# Side-chain replacements in a minibinder for an MPN domain-containing protein

The target was an MPN domain-containing protein.

Target sequence: MTGPPEEQLILTAGQVAEMVTHAWAEHPNEACGILGGRDGRAEKVYPLPNTERSSVRYLAEPQAQLEAMLEIEERGWKIVAIYHSHPHSPAYPSFTDVEMACYPESLYLIISLAEREKPVLRAFRIHIENESEGETETEVEIGQIEEVKVRVEE

Starting minibinder: MRRRRRRRLRRERREFRRAYRDFVKYLLRQLKKVKDSDAREALRSLLILAFVYFDKVIREFRRALRRAQ

Every structure and every change in binding described here was predicted by computation, and none was measured.

## 1. R17K

In the binder's first helix, R17 hydrogen-bonded to the target backbone at E99 and A101 and rested against I128. When R17K was introduced into the starting design, predicted binding improved.

Lysine kept these contacts and added packing against target A101 and C102, while binder R10, R14 and R21 gained contacts with E137, I128 and Y103, respectively. Its compact ammonium group may have fitted among the backbone carbonyls better than arginine's broad guanidinium. This mutant became the working design.

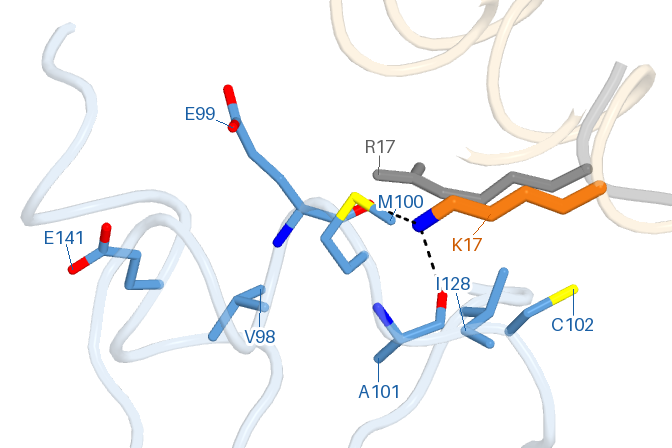
R17K beside target V98 to C102, I128 and E141, with the old side chain gray, the new one orange and target residues blue. In every panel, a dashed line is a polar contact in that particular model; the text counts only contacts that most of the models share.

## 2. R6Y and D55N

Binder R6, in the first helix, grazed target E135. D55, in the second, formed a salt bridge with target R57, lay against L59 and M100, and sat near the like-charged E52. For the mutant carrying R6Y and D55N, computed affinity held steady.

Y6 only brushed target E137, and N55 kept the packing without the charge. Losing an attraction and a repulsion together may have evened out. Neither replacement was kept.

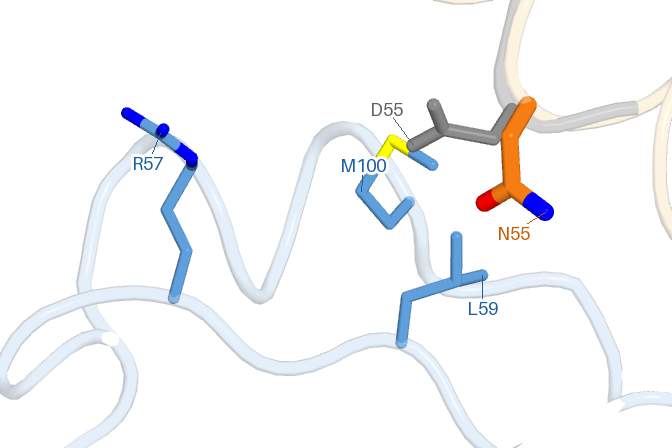
D55N with target R57, L59 and M100.

## 3. V52K

V52, in the binder's second helix, touched target P62. The binder with V52K was expected to bind about as avidly as the working design.

Lysine also met P62, probably because the hydrocarbon part of its side chain could stand in for valine. Its charge found no partner, and V52 stayed.

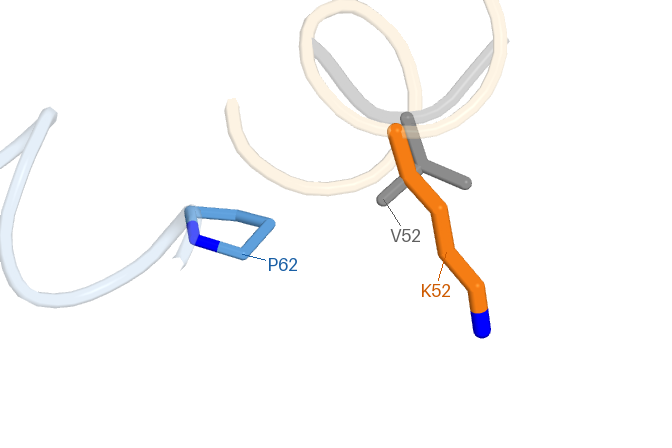
V52K with target P62.

## 4. I48T

Binder I48, a turn earlier, lay against P62, Q63 and L66 on a target helix. For the I48T mutant, the modelled interface bound no differently.

Threonine reached the same residues, which suggested that a smaller, more polar β-branched side chain was enough here. The replacement was not adopted.

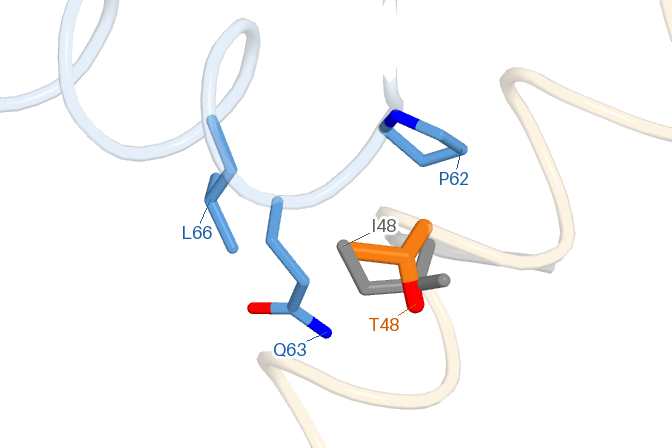
I48T with target P62, Q63 and L66.

## 5. F51Q

The ring of F51, in the binder's second helix, sat against target P62, Q65, L66 and M69. The predicted effect of F51Q was to weaken binding.

Glutamine still touched P62 and Q65, and hydrogen-bonded to the backbone of the former and the side chain of the latter, but it lost L66 and M69. Polar groups must shed water to pair at an interface, so the new bonds probably could not repay the lost hydrophobic contact. F51 was retained.

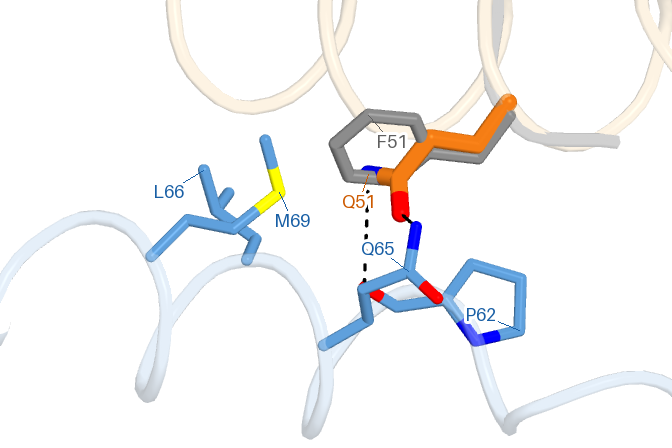
F51Q with target P62, Q65, L66 and M69.

## 6. R59Q

Farther along the second helix, binder R59 formed a salt bridge with target E52 but lay close to the target's positive R57. When R59Q was introduced into the working design, predicted binding held steady.

Glutamine made only glancing contact with R57 and M100. Relief from repulsion may have offset the lost bridge, and the working design remained as it was.

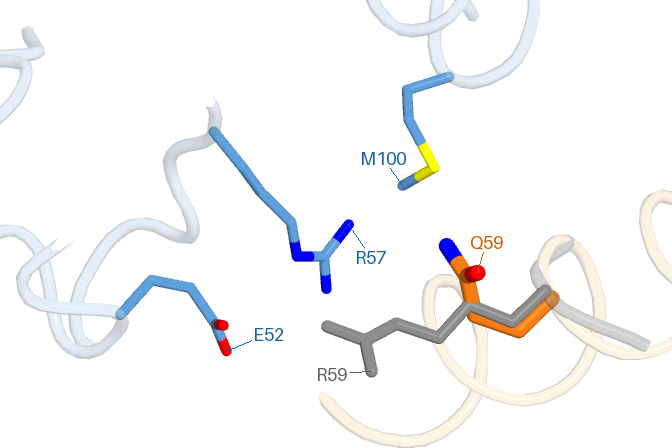
R59Q with target E52, R57 and M100.

## 7. F54K

Binder F54, in the second helix, rested on target M100 and C102. For the F54K mutant, computed affinity was essentially unchanged.

Lysine stayed against C102 and hydrogen-bonded to the M100 backbone, while several first-helix contacts rearranged. An accessible carbonyl apparently made up for the missing ring, without a net advantage. The replacement was set aside.

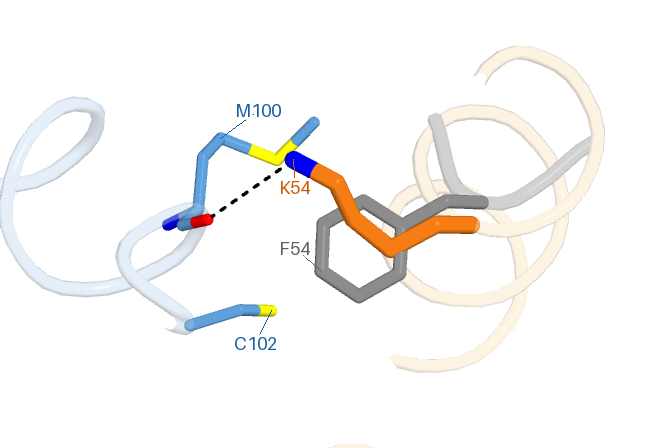
F54K with target M100 and C102.

## 8. D55E

Binder D55 paired with target R57, close to E52, and touched L59 and M100. The binder with D55E was expected to hold the target about as tightly as the working design.

The longer acid kept the packing and remained near E52, but its bridge to R57 disappeared, as did the one between binder R59 and target E52. These ion pairs therefore seemed to contribute little. D55 was left in place.

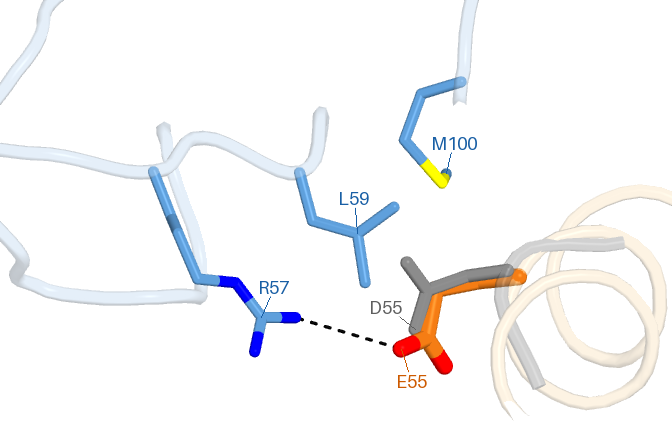
D55E with target R57, L59 and M100.

## 9. R3N and R59D

Near the binder's N-terminus, R3 lay against target E135 in a salt bridge, while binder R59 paired with target E52 beside R57. For the mutant combining R3N and R59D, the modelled interface bound much as before.

N3 had no lasting target contact, and D59 switched partners to R57. With both charges on offer, this patch of the target could apparently accommodate either an acid or a base. Neither replacement was carried forward.

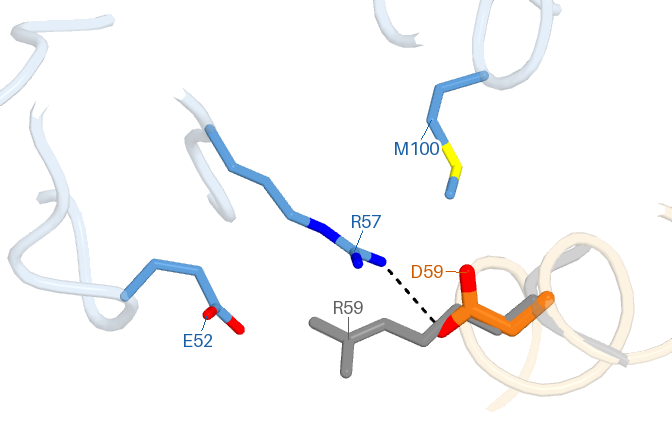
R59D with target E52, R57 and M100.

## 10. L31V and K32L

Late in the binder's first helix, L31 touched target L70, and K32 lay against E73 in a salt bridge. What L31V and K32L together did to predicted binding was strengthen it.

V31 still touched L70. L32 gave up the bridge but spread across L70, E73 and E74, while binder R29 gained packing against E73 and binder R62 against F95. Broader nonpolar coverage of the target helix was a plausible cause, although neither replacement was tested alone. Both entered the working design, joining K17.

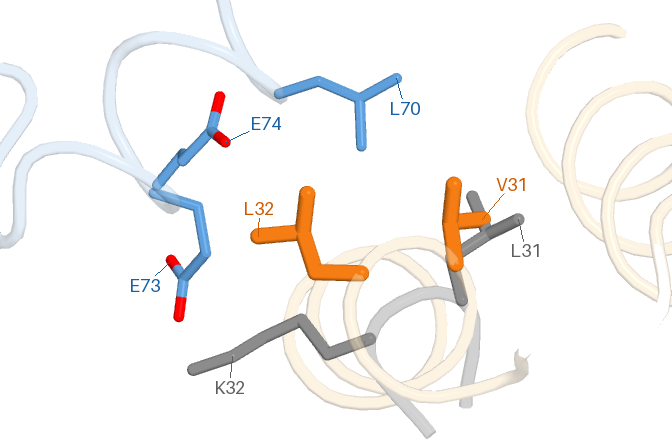
L31V and K32L with target L70, E73 and E74.

## 11. R11F and R18K

In the binder's first helix, R11 had no persistent target contact, and R18 formed a salt bridge with E129 in a target loop. When R11F and R18K were introduced into the working design, predicted binding stayed level.

Neither new side chain engaged the target consistently. The lost bridge was probably worth little, as is common for ion pairs exposed to water. Both replacements were dropped.

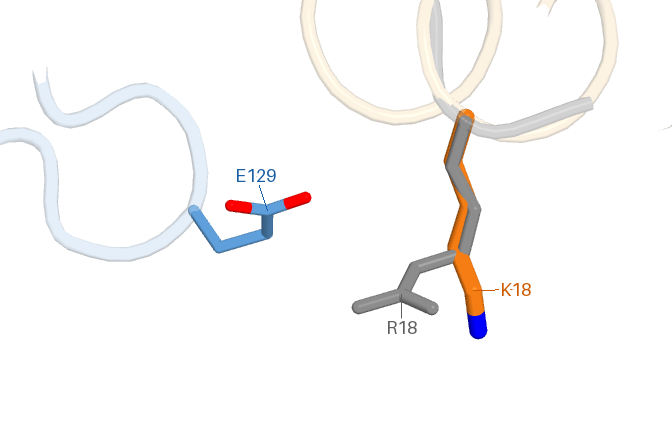
R18K with target E129.

## 12. R13E and K17Y

Binder R13 formed a salt bridge with target E99. A turn along the first helix, K17 hydrogen-bonded to the backbone of E99 and A101 and touched C102 and I128. For the mutant with R13E and K17Y, computed affinity declined sharply.

The binder could no longer be placed reliably on the target, so no new contacts could be assigned. Glutamate may have repelled E99, and tyrosine may have been too bulky for the lysine's site, but the two effects could not be separated. The mutant was discarded.

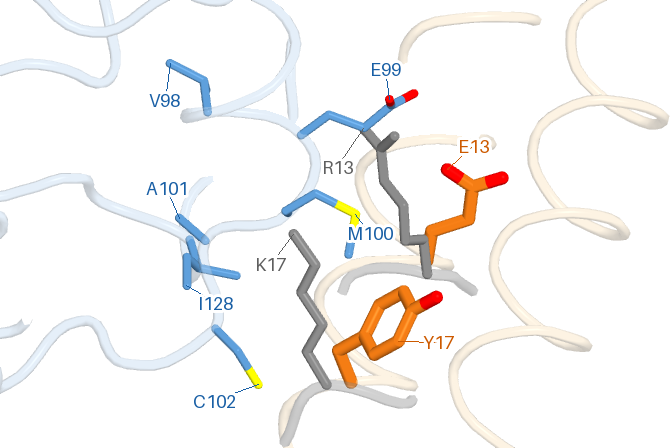
R13E and K17Y, overlaid on the working design's pose, with target V98 to C102 and I128.

## 13. R18N

Binder R18 paired with E129 in the target loop. The binder with R18N was expected to bind as avidly as the working design.

Asparagine made no stable contact, and binder R21 also lost its bridge to E129, though R13 gained one to target E141. As with R18K, pairing between position 18 and E129 appeared dispensable. The replacement was not taken up.

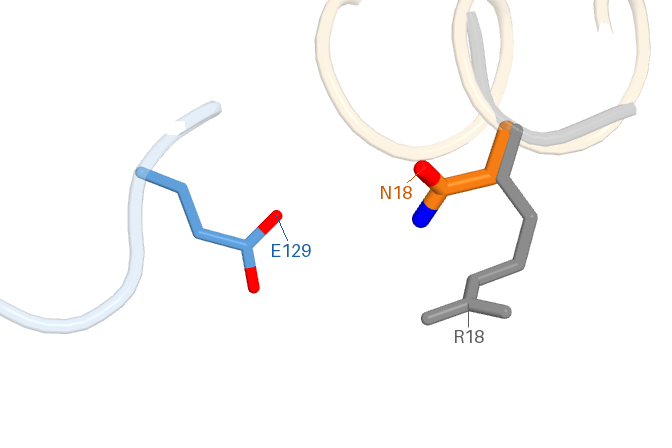
R18N with target E129.

## 14. I58Q

I58, in the binder's second helix, leaned on target E99 and M100. For the I58Q mutant, the modelled interface bound about equally well.

Glutamine kept only M100, and binder F54 and D55 lost their packing against that residue. The contacts did not explain why this cost so little. I58 remained.

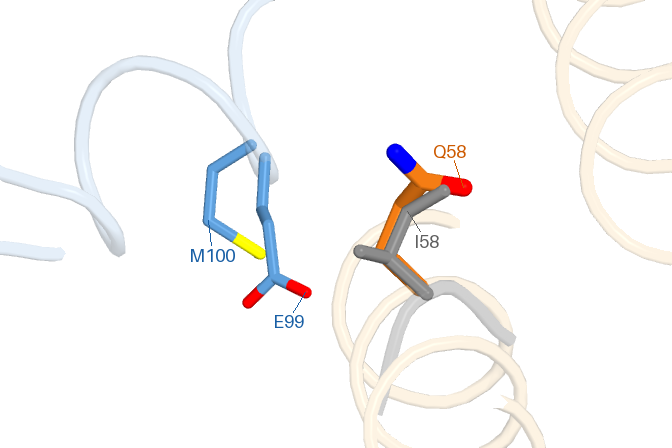
I58Q with target E99 and M100.

## 15. F54L

The ring of binder F54 spanned target M100 and C102. F54L was predicted to leave binding as it was.

Leucine touched only C102. Together with the lysine mutant, this suggested that position 54 needed neither an aromatic ring nor packing against M100. The working design kept F54.

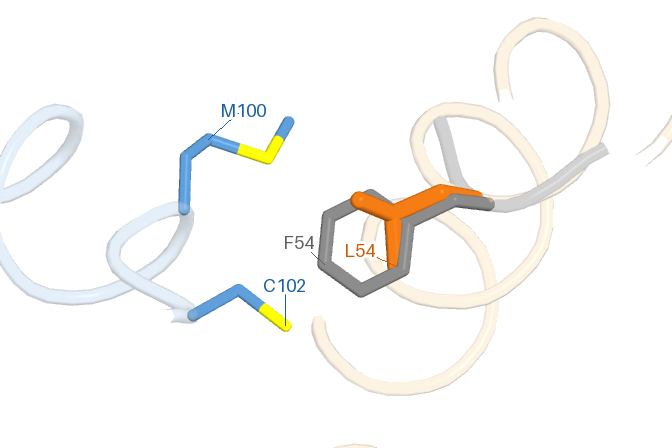
F54L with target M100 and C102.

## 16. L32F and R62M

Binder L32 covered target L70, E73 and E74. In the second helix, binder R62 lay against target F95 and E99 and formed a salt bridge with the latter. When L32F and R62M were introduced, predicted binding held steady.

Phenylalanine covered the same residues as leucine, and methionine kept only the packing against E99. Both were probably tolerated, although a gain at one site could have masked a loss at the other. Neither was adopted.

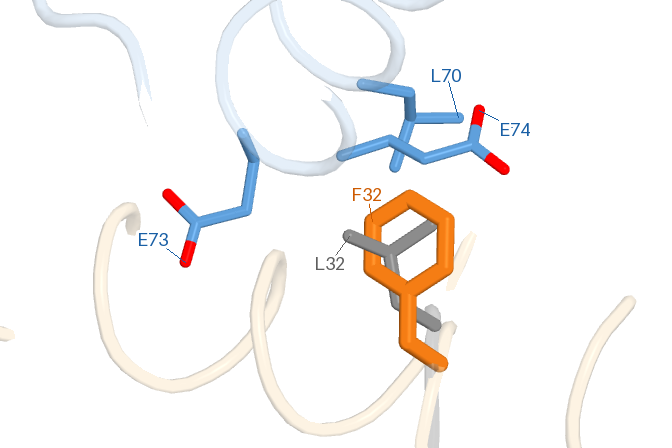
L32F with target L70, E73 and E74.

## The final design and the target's preferences

The best design overall was mutant 10, carrying R17K, L31V and K32L. It was predicted to bind better than the starting design, and its interface was modelled with confidence.

Final sequence: MRRRRRRRLRRERREFKRAYRDFVKYLLRQVLKVKDSDAREALRSLLILAFVYFDKVIREFRRALRRAQ

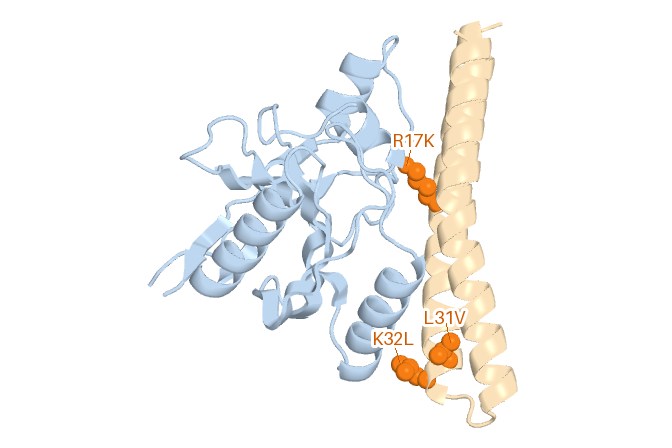
The whole final complex, with the target pale blue, the binder pale orange and the side chains that differ from the start as orange spheres.

The predictions favored nonpolar coverage of the target's helical face from P62 to E74. Phenylalanine at binder position 51 reached L66 and M69, and valine at 31 together with leucine at 32 covered the region around L70. Near target E99 to C102, they favored positive side chains: lysine at 17, bonding to backbone carbonyls, and probably arginine at 13, opposite E99.

Binder positions 18, 48, 52, 54, 55, 58 and 59 each accepted a single replacement without a clear predicted gain or loss, so a salt bridge or a packing contact was not in itself a sign of importance. The changes to avoid, according to the predictions, were trading the ring at 51 for a polar side chain, even one that added hydrogen bonds, and combining an acid at 13 with a bulky aromatic residue at 17.